# Swap by swap through a minibinder for a RusA endonuclease

The target is the RusA family crossover junction endodeoxyribonuclease from *Clostridioides mangenotii*.

Target sequence: MLKVEFTIPGECVSKDRPRFDNGHARTTGKTRYFEQSIKYLYGKRHYFEGLIKVSIHIYSKKPKKPSYLRPTKKDIDNMVKAVLDGLNGKAFKDDRYICELHASKHYAEEARTVVVIEDL

Starting minibinder: SEEEEARELFEILQEGLRIYRELRAKAEEEEDEEAEADRQAVYSHLVALAAMLAEQDPDLFEKFLEEVAQ

The two are predicted to dock like this:
């Protein structure tokens, strides 16, 4: 049973709506870069071959006058999708093997995203 | 190969630099808070990947720094 804790530095982007180019949907340049950089940051860490649990905890810097105790500007599902698309094919073969998915978003002094992947 | 990985990393850094510049311009011209947050996210990844390139291929790293100075 293996467990990997992986931290992505900085603010998390959210998955944009696909851009259509000649009738074909395309990932925006920002999203593509974010996803590709995650693959390289993951690097030579363990590749999970079976059923897995994934936990994603997103930390954003607190604004001067927050309206809420936790971040609300970006939808957590779109943020999770960007992270998972970045790890897809690098940390695991395919999203279909994720049987448990946990996600949360918070304020912190240091912006980062903590990803925990473990065998089931 | 190690050479192939460094070249790919360099190309990703070049793309990241273009996106950073687009976001910076948008944040400044439009006072766009979302673009500013995205600029900071892209910047954080640029820094991390550049450090990796510097260790893997110092010559390509120097070439990237020349592009940053442009």
């Amino acid at each position: 049973m293996l467990k990997v804790e992986f931290t992505i530095p900085g603010e998390c982007v959210s998955k944009d709506r696909p851009r259509f180019d000649n009738g074909h949907a395309r990932t925006t340049g920002k999203t593509r870069y974010f996803e590709q950089s995650i693959k390289y940051l993951y690097g030579k860490r363990h590749y999970f071959e079976g059923l897995i649990k994934v936990s994603i905890h997103i930390y954003s810097k607190k604004p001067k006058k927050p309206s809420y105790l936790r971040p609300t500007k970006k939808d957590i599902d779109n943020m999770v999708k960007a992270v998972l698309d970045g790890l897809n094919g690098k940390a695991f073969k395919d999203d279909r093997y994720i049987c448990e998915l946990h996600a949360s978003k918070h304020y912190a002094e240091e912006a980062r995203t903590v990803v925990v992947i473990e065998d089931l | 190969s190690e050479e192939e990985e460094a070249r790919e990393l360099f190309e990703i850094l070049q793309e990241g630099l273009r996106i950073y510049r687009e976001l910076r311009a948008k944040a400044e011209e439009e006072e766009d808070e979302e673009a500013e947050a995205d600029r900071q996210a892209v910047y954080s990844h640029l820094v991390a990947l550049a450090a990796m390139l510097a260790e893997q291929d110092p010559d390509l790293f120097e070439k990237f720094l020349e592009e940053v100075a442009q």

All structures and binding effects described here were computed, and none was measured in a lab.

## 1. I19T

From the prediction, it seemed that the I19T mutant bound less strongly than the starting design, which remained the reference. On binder helix 1, I19 had rested against target G29 and K30, while threonine reached only K30. Binder H45 also lost its hold on target S37. A shorter, more polar side chain probably covered this patch less well.

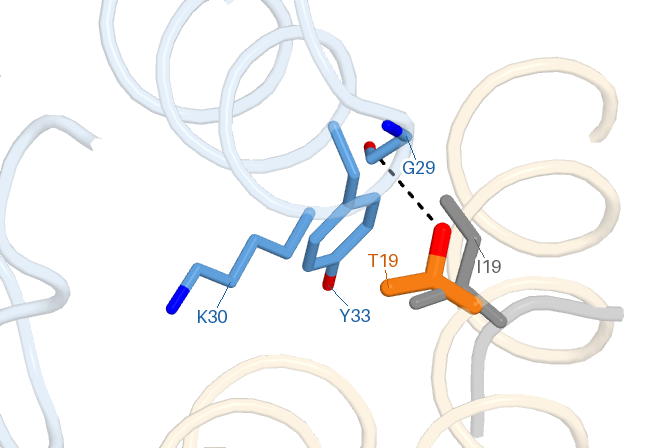
I19T beside target G29, K30 and Y33, with the old side chain gray, the new one orange and target residues blue. Each close-up shows one of several predicted models, with close polar atoms joined by dashes; some don't hold up in repeat predictions, and the text doesn't count them.

## 2. G16W/V42Y

Basically, G16W/V42Y pushed predicted binding sharply downward. Binder G16 had grazed target Y33, and V42 on helix 2 had packed against it. The mutant could not be placed reliably on the target. Two large rings may have overcrowded the site, but neither swap could be blamed alone.

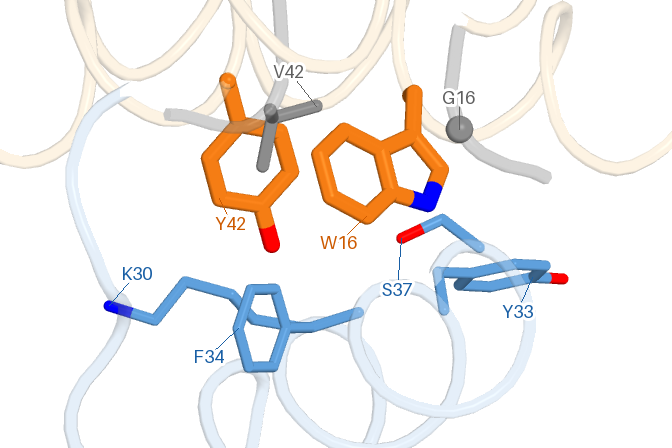
G16W/V42Y with target K30, Y33, F34 and S37.

## 3. I19R/L46F

Modeling suggested that, upon I19R/L46F, the binder lost affinity. Arginine preserved the contacts with target G29 and K30. Binder F46 kept a backbone hydrogen bond to target Y33 but lost leucine's packing there. That loss, or a positive charge beside target K30, could have been responsible.

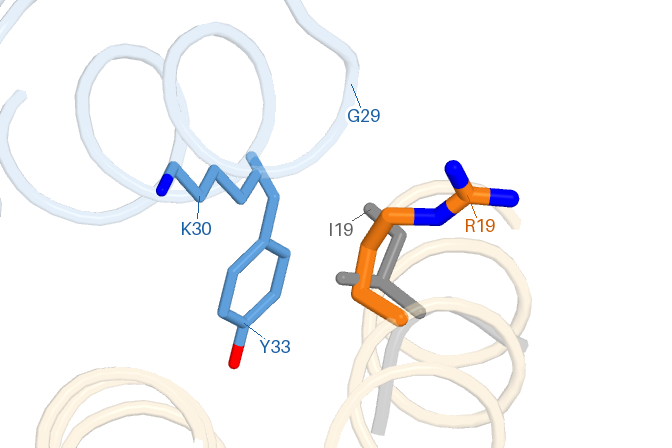
I19R near target G29, K30 and Y33.

## 4. L46S

There was reason to expect that L46S made binding stronger, and this mutant became the reference. Leucine had leaned on target Y33 and hydrogen-bonded to it through the binder backbone. Serine made the bond with its side chain instead. A small hydroxyl group apparently suited the tyrosine better, even though binder H45 stopped packing against that ring.

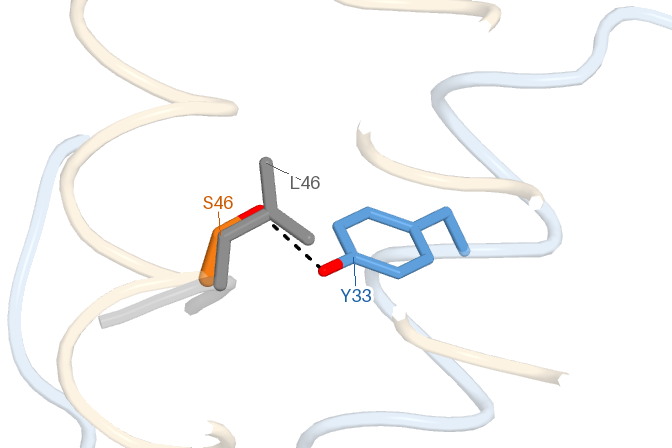
L46S next to target Y33.

## 5. E5H/S46I

The E5H/S46I mutant seemed, as modeled, to bind far less strongly than the reference. On helix 1, E5 had lain against target Y40, whereas histidine only brushed target Y40 and K44. Isoleucine, having no hydroxyl, gave up the hydrogen bond to target Y33. Contact with both tyrosines suffered, so either swap may have contributed.

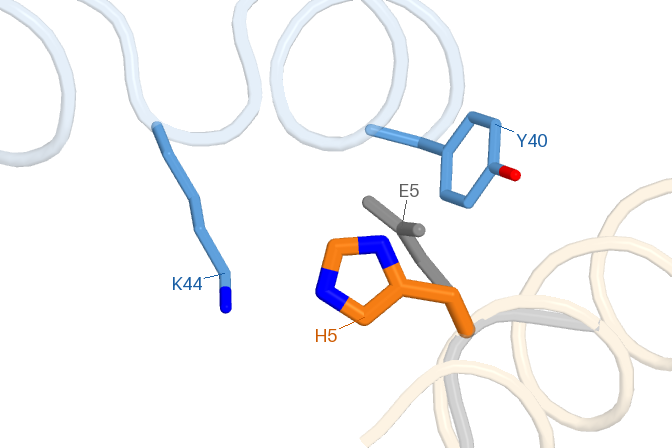
E5H near target Y40 and K44, with the old binder overlaid on the new pose.

## 6. S44N/L49Q

S44N/L49Q drove computed binding steeply down. Binder S44 had hardly reached target G10, and asparagine added packing on target E11 and a hydrogen bond to its backbone. However, Q49 only skimmed target Y33, S37 and L41, where leucine had nestled. Binder E8 also lost its hydrogen bond to target Y40. Putting a polar amide on that largely hydrophobic surface likely outweighed the new contacts.

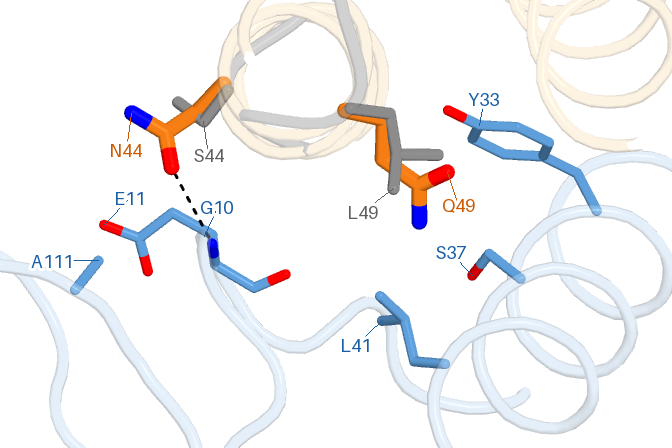
S44N/L49Q with target G10, E11, Y33, S37, L41 and A111, the old binder overlaid on the new pose.

## 7. I19F/S46I

Modeling suggested a large loss of affinity upon I19F/S46I. Binder I19 touched target G29, K30 and Y33 in the reference, and phenylalanine kept only the first two. Binder I46 again lacked serine's hydrogen bond. Both swaps loosened contact with target Y33, and extra packing by binder H45 apparently did not compensate.

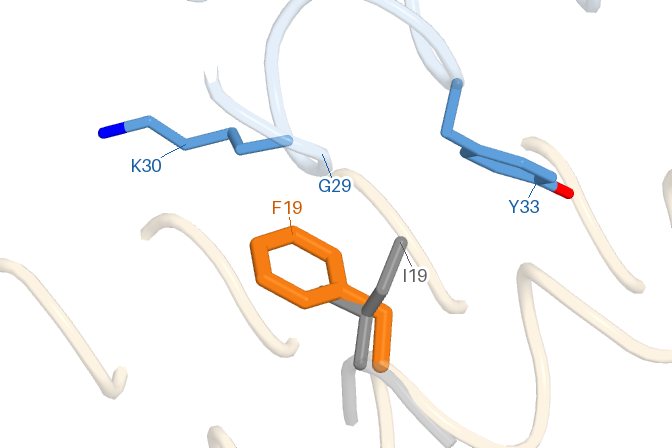
I19F beside target G29, K30 and Y33.

## 8. L13F/M52F

There was reason to expect weaker binding from L13F/M52F. Binder L13 had been at the fringe of target Y33, and phenylalanine found no lasting partner. On helix 2, F52 kept methionine's contact with target L41 but not Y40, while binder L49 came away from target Y33 and S37. The rigid rings may have shifted how the helices sat.

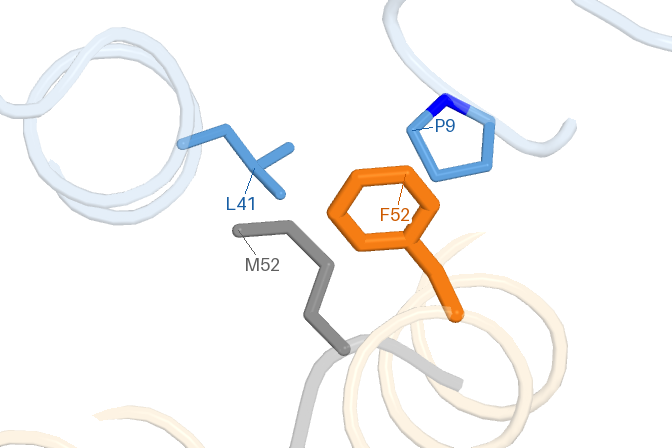
M52F near target P9 and L41, with the old binder overlaid on the new pose.

## 9. G16W/H45E

It seemed from the prediction that G16W/H45E bound much less strongly than the reference. Binder H45 had packed against target F34 and S37 and hydrogen-bonded to the backbone of target E11. No trustworthy pose emerged for the mutant. Both mutants containing G16W behaved this way, which cast suspicion on the tryptophan, although it was never tested alone.

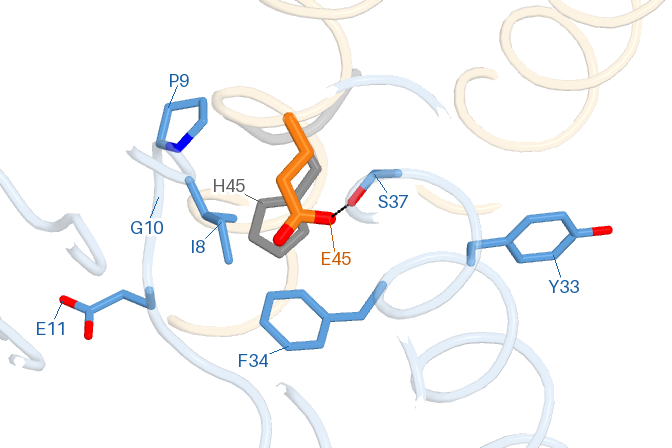
H45E among target I8, P9, G10, E11, Y33, F34 and S37.

## 10. H45N/S46A

Basically, H45N/S46A sent modeled binding far downward. Asparagine contacted target Y33 and hydrogen-bonded to target S37, but lost histidine's links to target F34 and the E11 backbone. Alanine could bond to target Y33 only through its own backbone. The histidine's reach, the serine's hydroxyl or both were probably missed.

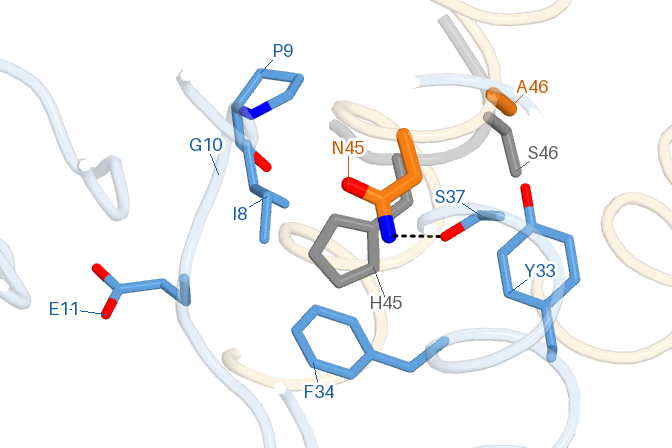
H45N/S46A with target I8 through E11, Y33, F34 and S37.

## 11. I19D

Modeling suggested that, upon I19D, the binder lost a great deal of affinity. Aspartate made only glancing contact with target G29, K30 and Y33, all of which isoleucine had covered, and formed no salt bridge with the lysine. Together with I19T, this implied that the patch rewarded nonpolar packing, perhaps along the lysine's hydrocarbon stem.

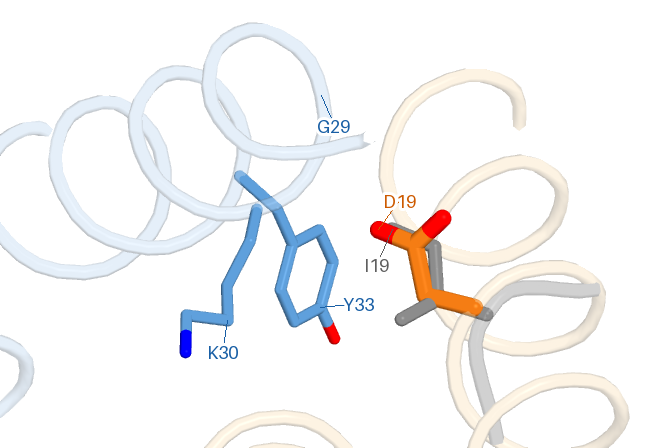
I19D facing target G29, K30 and Y33.

## 12. E15M/A41K

E15M/A41K was expected to strengthen binding, and both swaps joined L46S in the reference. Binder E15 had lacked a stable target contact, whereas methionine settled against target Y33. On helix 2, K41 retained alanine's contact with target E11, extended to target C12 and F34, and hydrogen-bonded to the C12 backbone. Binder E34 also gained a salt bridge with target K74. Both longer side chains reached new surface, so the credit could not be divided.

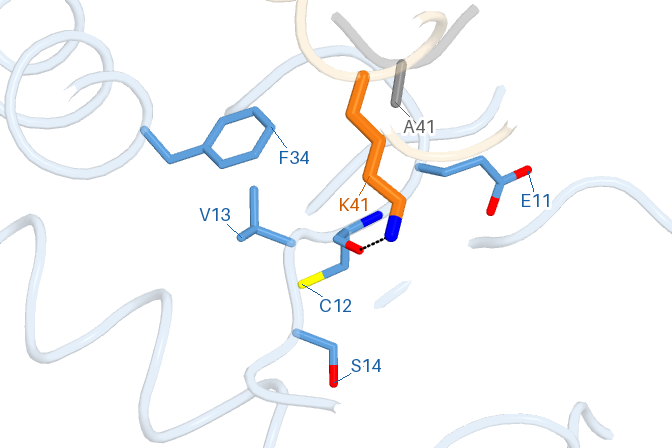
A41K beside target E11, C12, V13, S14 and F34.

## 13. L49V

The L49V mutant appeared in the model to bind far more weakly than the reference. Leucine had spanned target S37, Y40 and L41, but valine reached only S37. A new salt bridge from binder D38 to target K74 did not rescue it. Taken with L49Q, this suggested that the position needed both length and hydrophobicity.

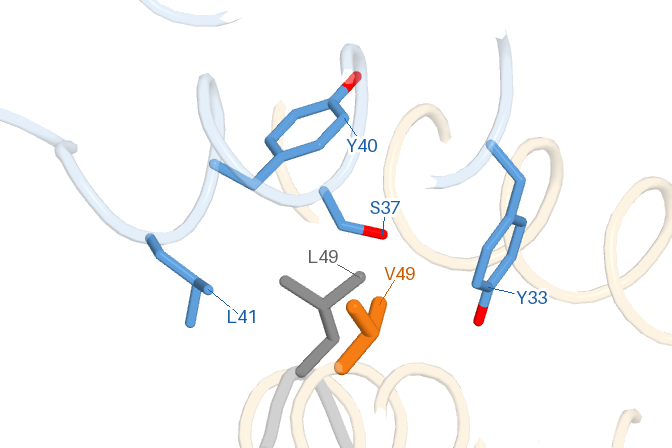
L49V with target Y33, S37, Y40 and L41.

## 14. E8M/K41F

E8M/K41F pushed predicted binding a long way down. Binder M8 still lay against target Y40 but lacked glutamate's hydrogen bond. Binder F41 spread onto target V13 and K30, yet lost the bond to the target C12 backbone. The salt bridge from binder E34 to target K74 also disappeared. Broader nonpolar contact seemed a poor trade for these polar links.

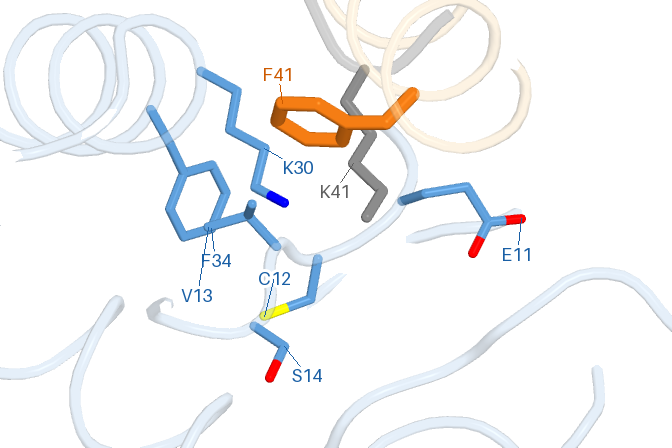
K41F among target E11, C12, V13, S14, K30 and F34.

## 15. E5K

Modeling suggested that, upon E5K, the binder roughly retained its affinity, and the swap was not kept. In the reference, binder E5 formed a salt bridge with target K44. Lysine instead packed against target Y40 and bonded to it through the binder backbone. One interaction plausibly balanced the other.

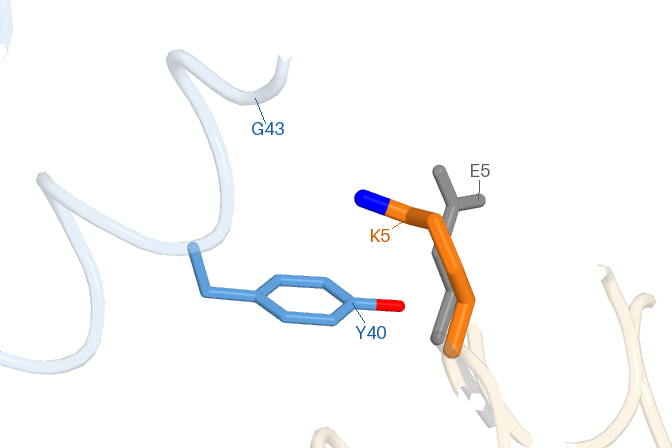
E5K near target Y40 and G43, with the old binder overlaid on the new pose.

## 16. K41Q/S46L

There was reason to expect that K41Q/S46L made binding much weaker. Glutamine held on to target E11 but lost target C12 and F34, including the hydrogen bond. Leucine scarcely met target Y33, to which serine had been bonded. Binder E34 also lost its salt bridge with target K74. Either swap could have accounted for the drop.

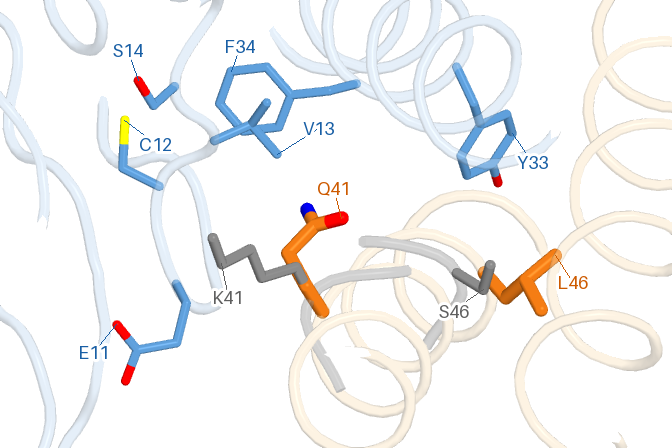
K41Q/S46L with target E11 through S14, Y33 and F34.

## 17. Y43G/A48G

The Y43G/A48G mutant seemed, by prediction, to bind more strongly than the reference, and it took over that role. On helix 2, position 43 had no persistent target contact before or after. Binder A48 had grazed target P9 and L41, and glycine grazed only P9. Binder H45 gained packing on target P9, while binder E34 lost its salt bridge. Less bulk may have let the helix settle, but the contacts did not really explain the gain.

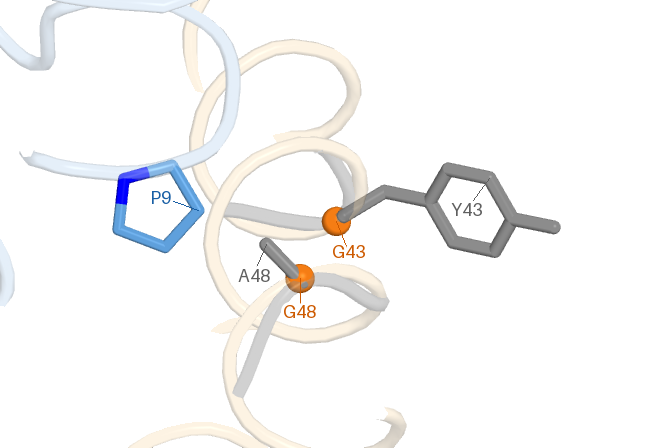
Y43G/A48G with target P9, the old binder overlaid on the new pose.

## 18. I12L

Basically, I12L moved computed binding nowhere, so the reference kept isoleucine. From helix 1, both side chains packed against target Y33, S37 and Y40, and leucine added target Q36. The surface apparently accepted either shape of a similarly sized hydrophobic residue.

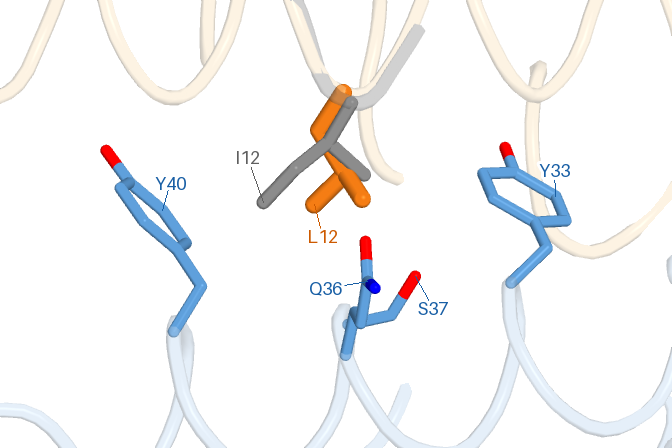
I12L against target Y33, Q36, S37 and Y40.

## 19. S46L

Modeling suggested that the binder lost affinity upon S46L, so serine stayed. Leucine replaced the hydrogen bond to target Y33 with packing. Binder H45 picked up a bond to that tyrosine but lost its bond to the target P9 backbone and its packing on target P9 and S37. This isolated reversal supported the idea that serine helped both directly and by leaving room for its neighbor.

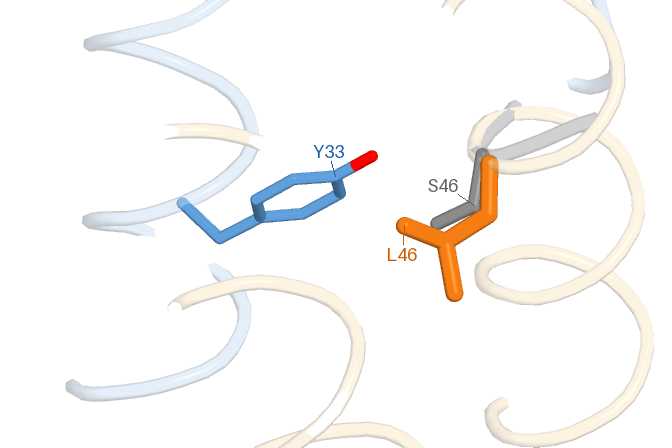
S46L beside target Y33.

## What this target wants from a binder

The best design carried E15M/A41K/Y43G/L46S/A48G. It was predicted to bind far better than the start, with a confidently modeled interface.

Final sequence: SEEEEARELFEILQMGLRIYRELRAKAEEEEDEEAEADRQKVGSHSVGLAAMLAEQDPDLFEKFLEEVAQ

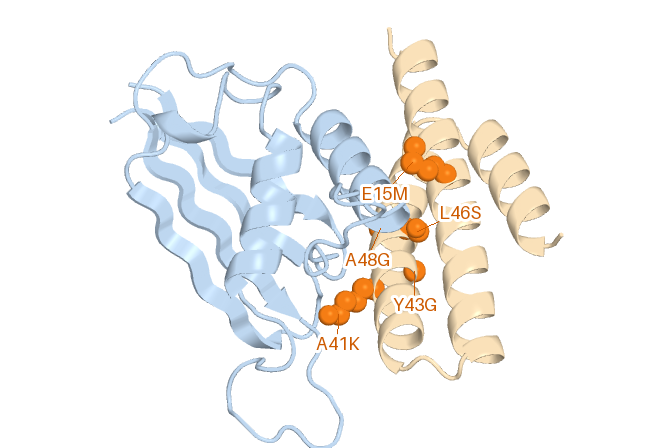
The final complex, with the target pale blue, the binder pale orange and side chains that differ from the start as orange spheres.

The predictions favored nonpolar cover along the target helix bearing Y33, S37, Y40 and L41. On the binder, that meant isoleucine at 19, leucine at 49, and either at 12. Methionines at 15 and 52 extended the cover, though neither was tested alone.

They also favored well-placed polar groups. The clearest was binder S46, bonded to target Y33. Next to it, binder H45 bonded to target S37 and the P9 backbone. Lysine at binder position 41 fared best in the combinations tried, although in the final model it packed only on target E11 and sat near the like charge of target K74. Glycines at binder positions 43 and 48 helped as a pair for unclear reasons, and position 5 tolerated either charge.

The predictions argued against small polar residues at binder position 19, a shorter side chain at 49 and bulky hydrophobic residues at 46. On the evidence of paired swaps only, they also disfavored tryptophan at 16, glutamine at 49 and replacing H45.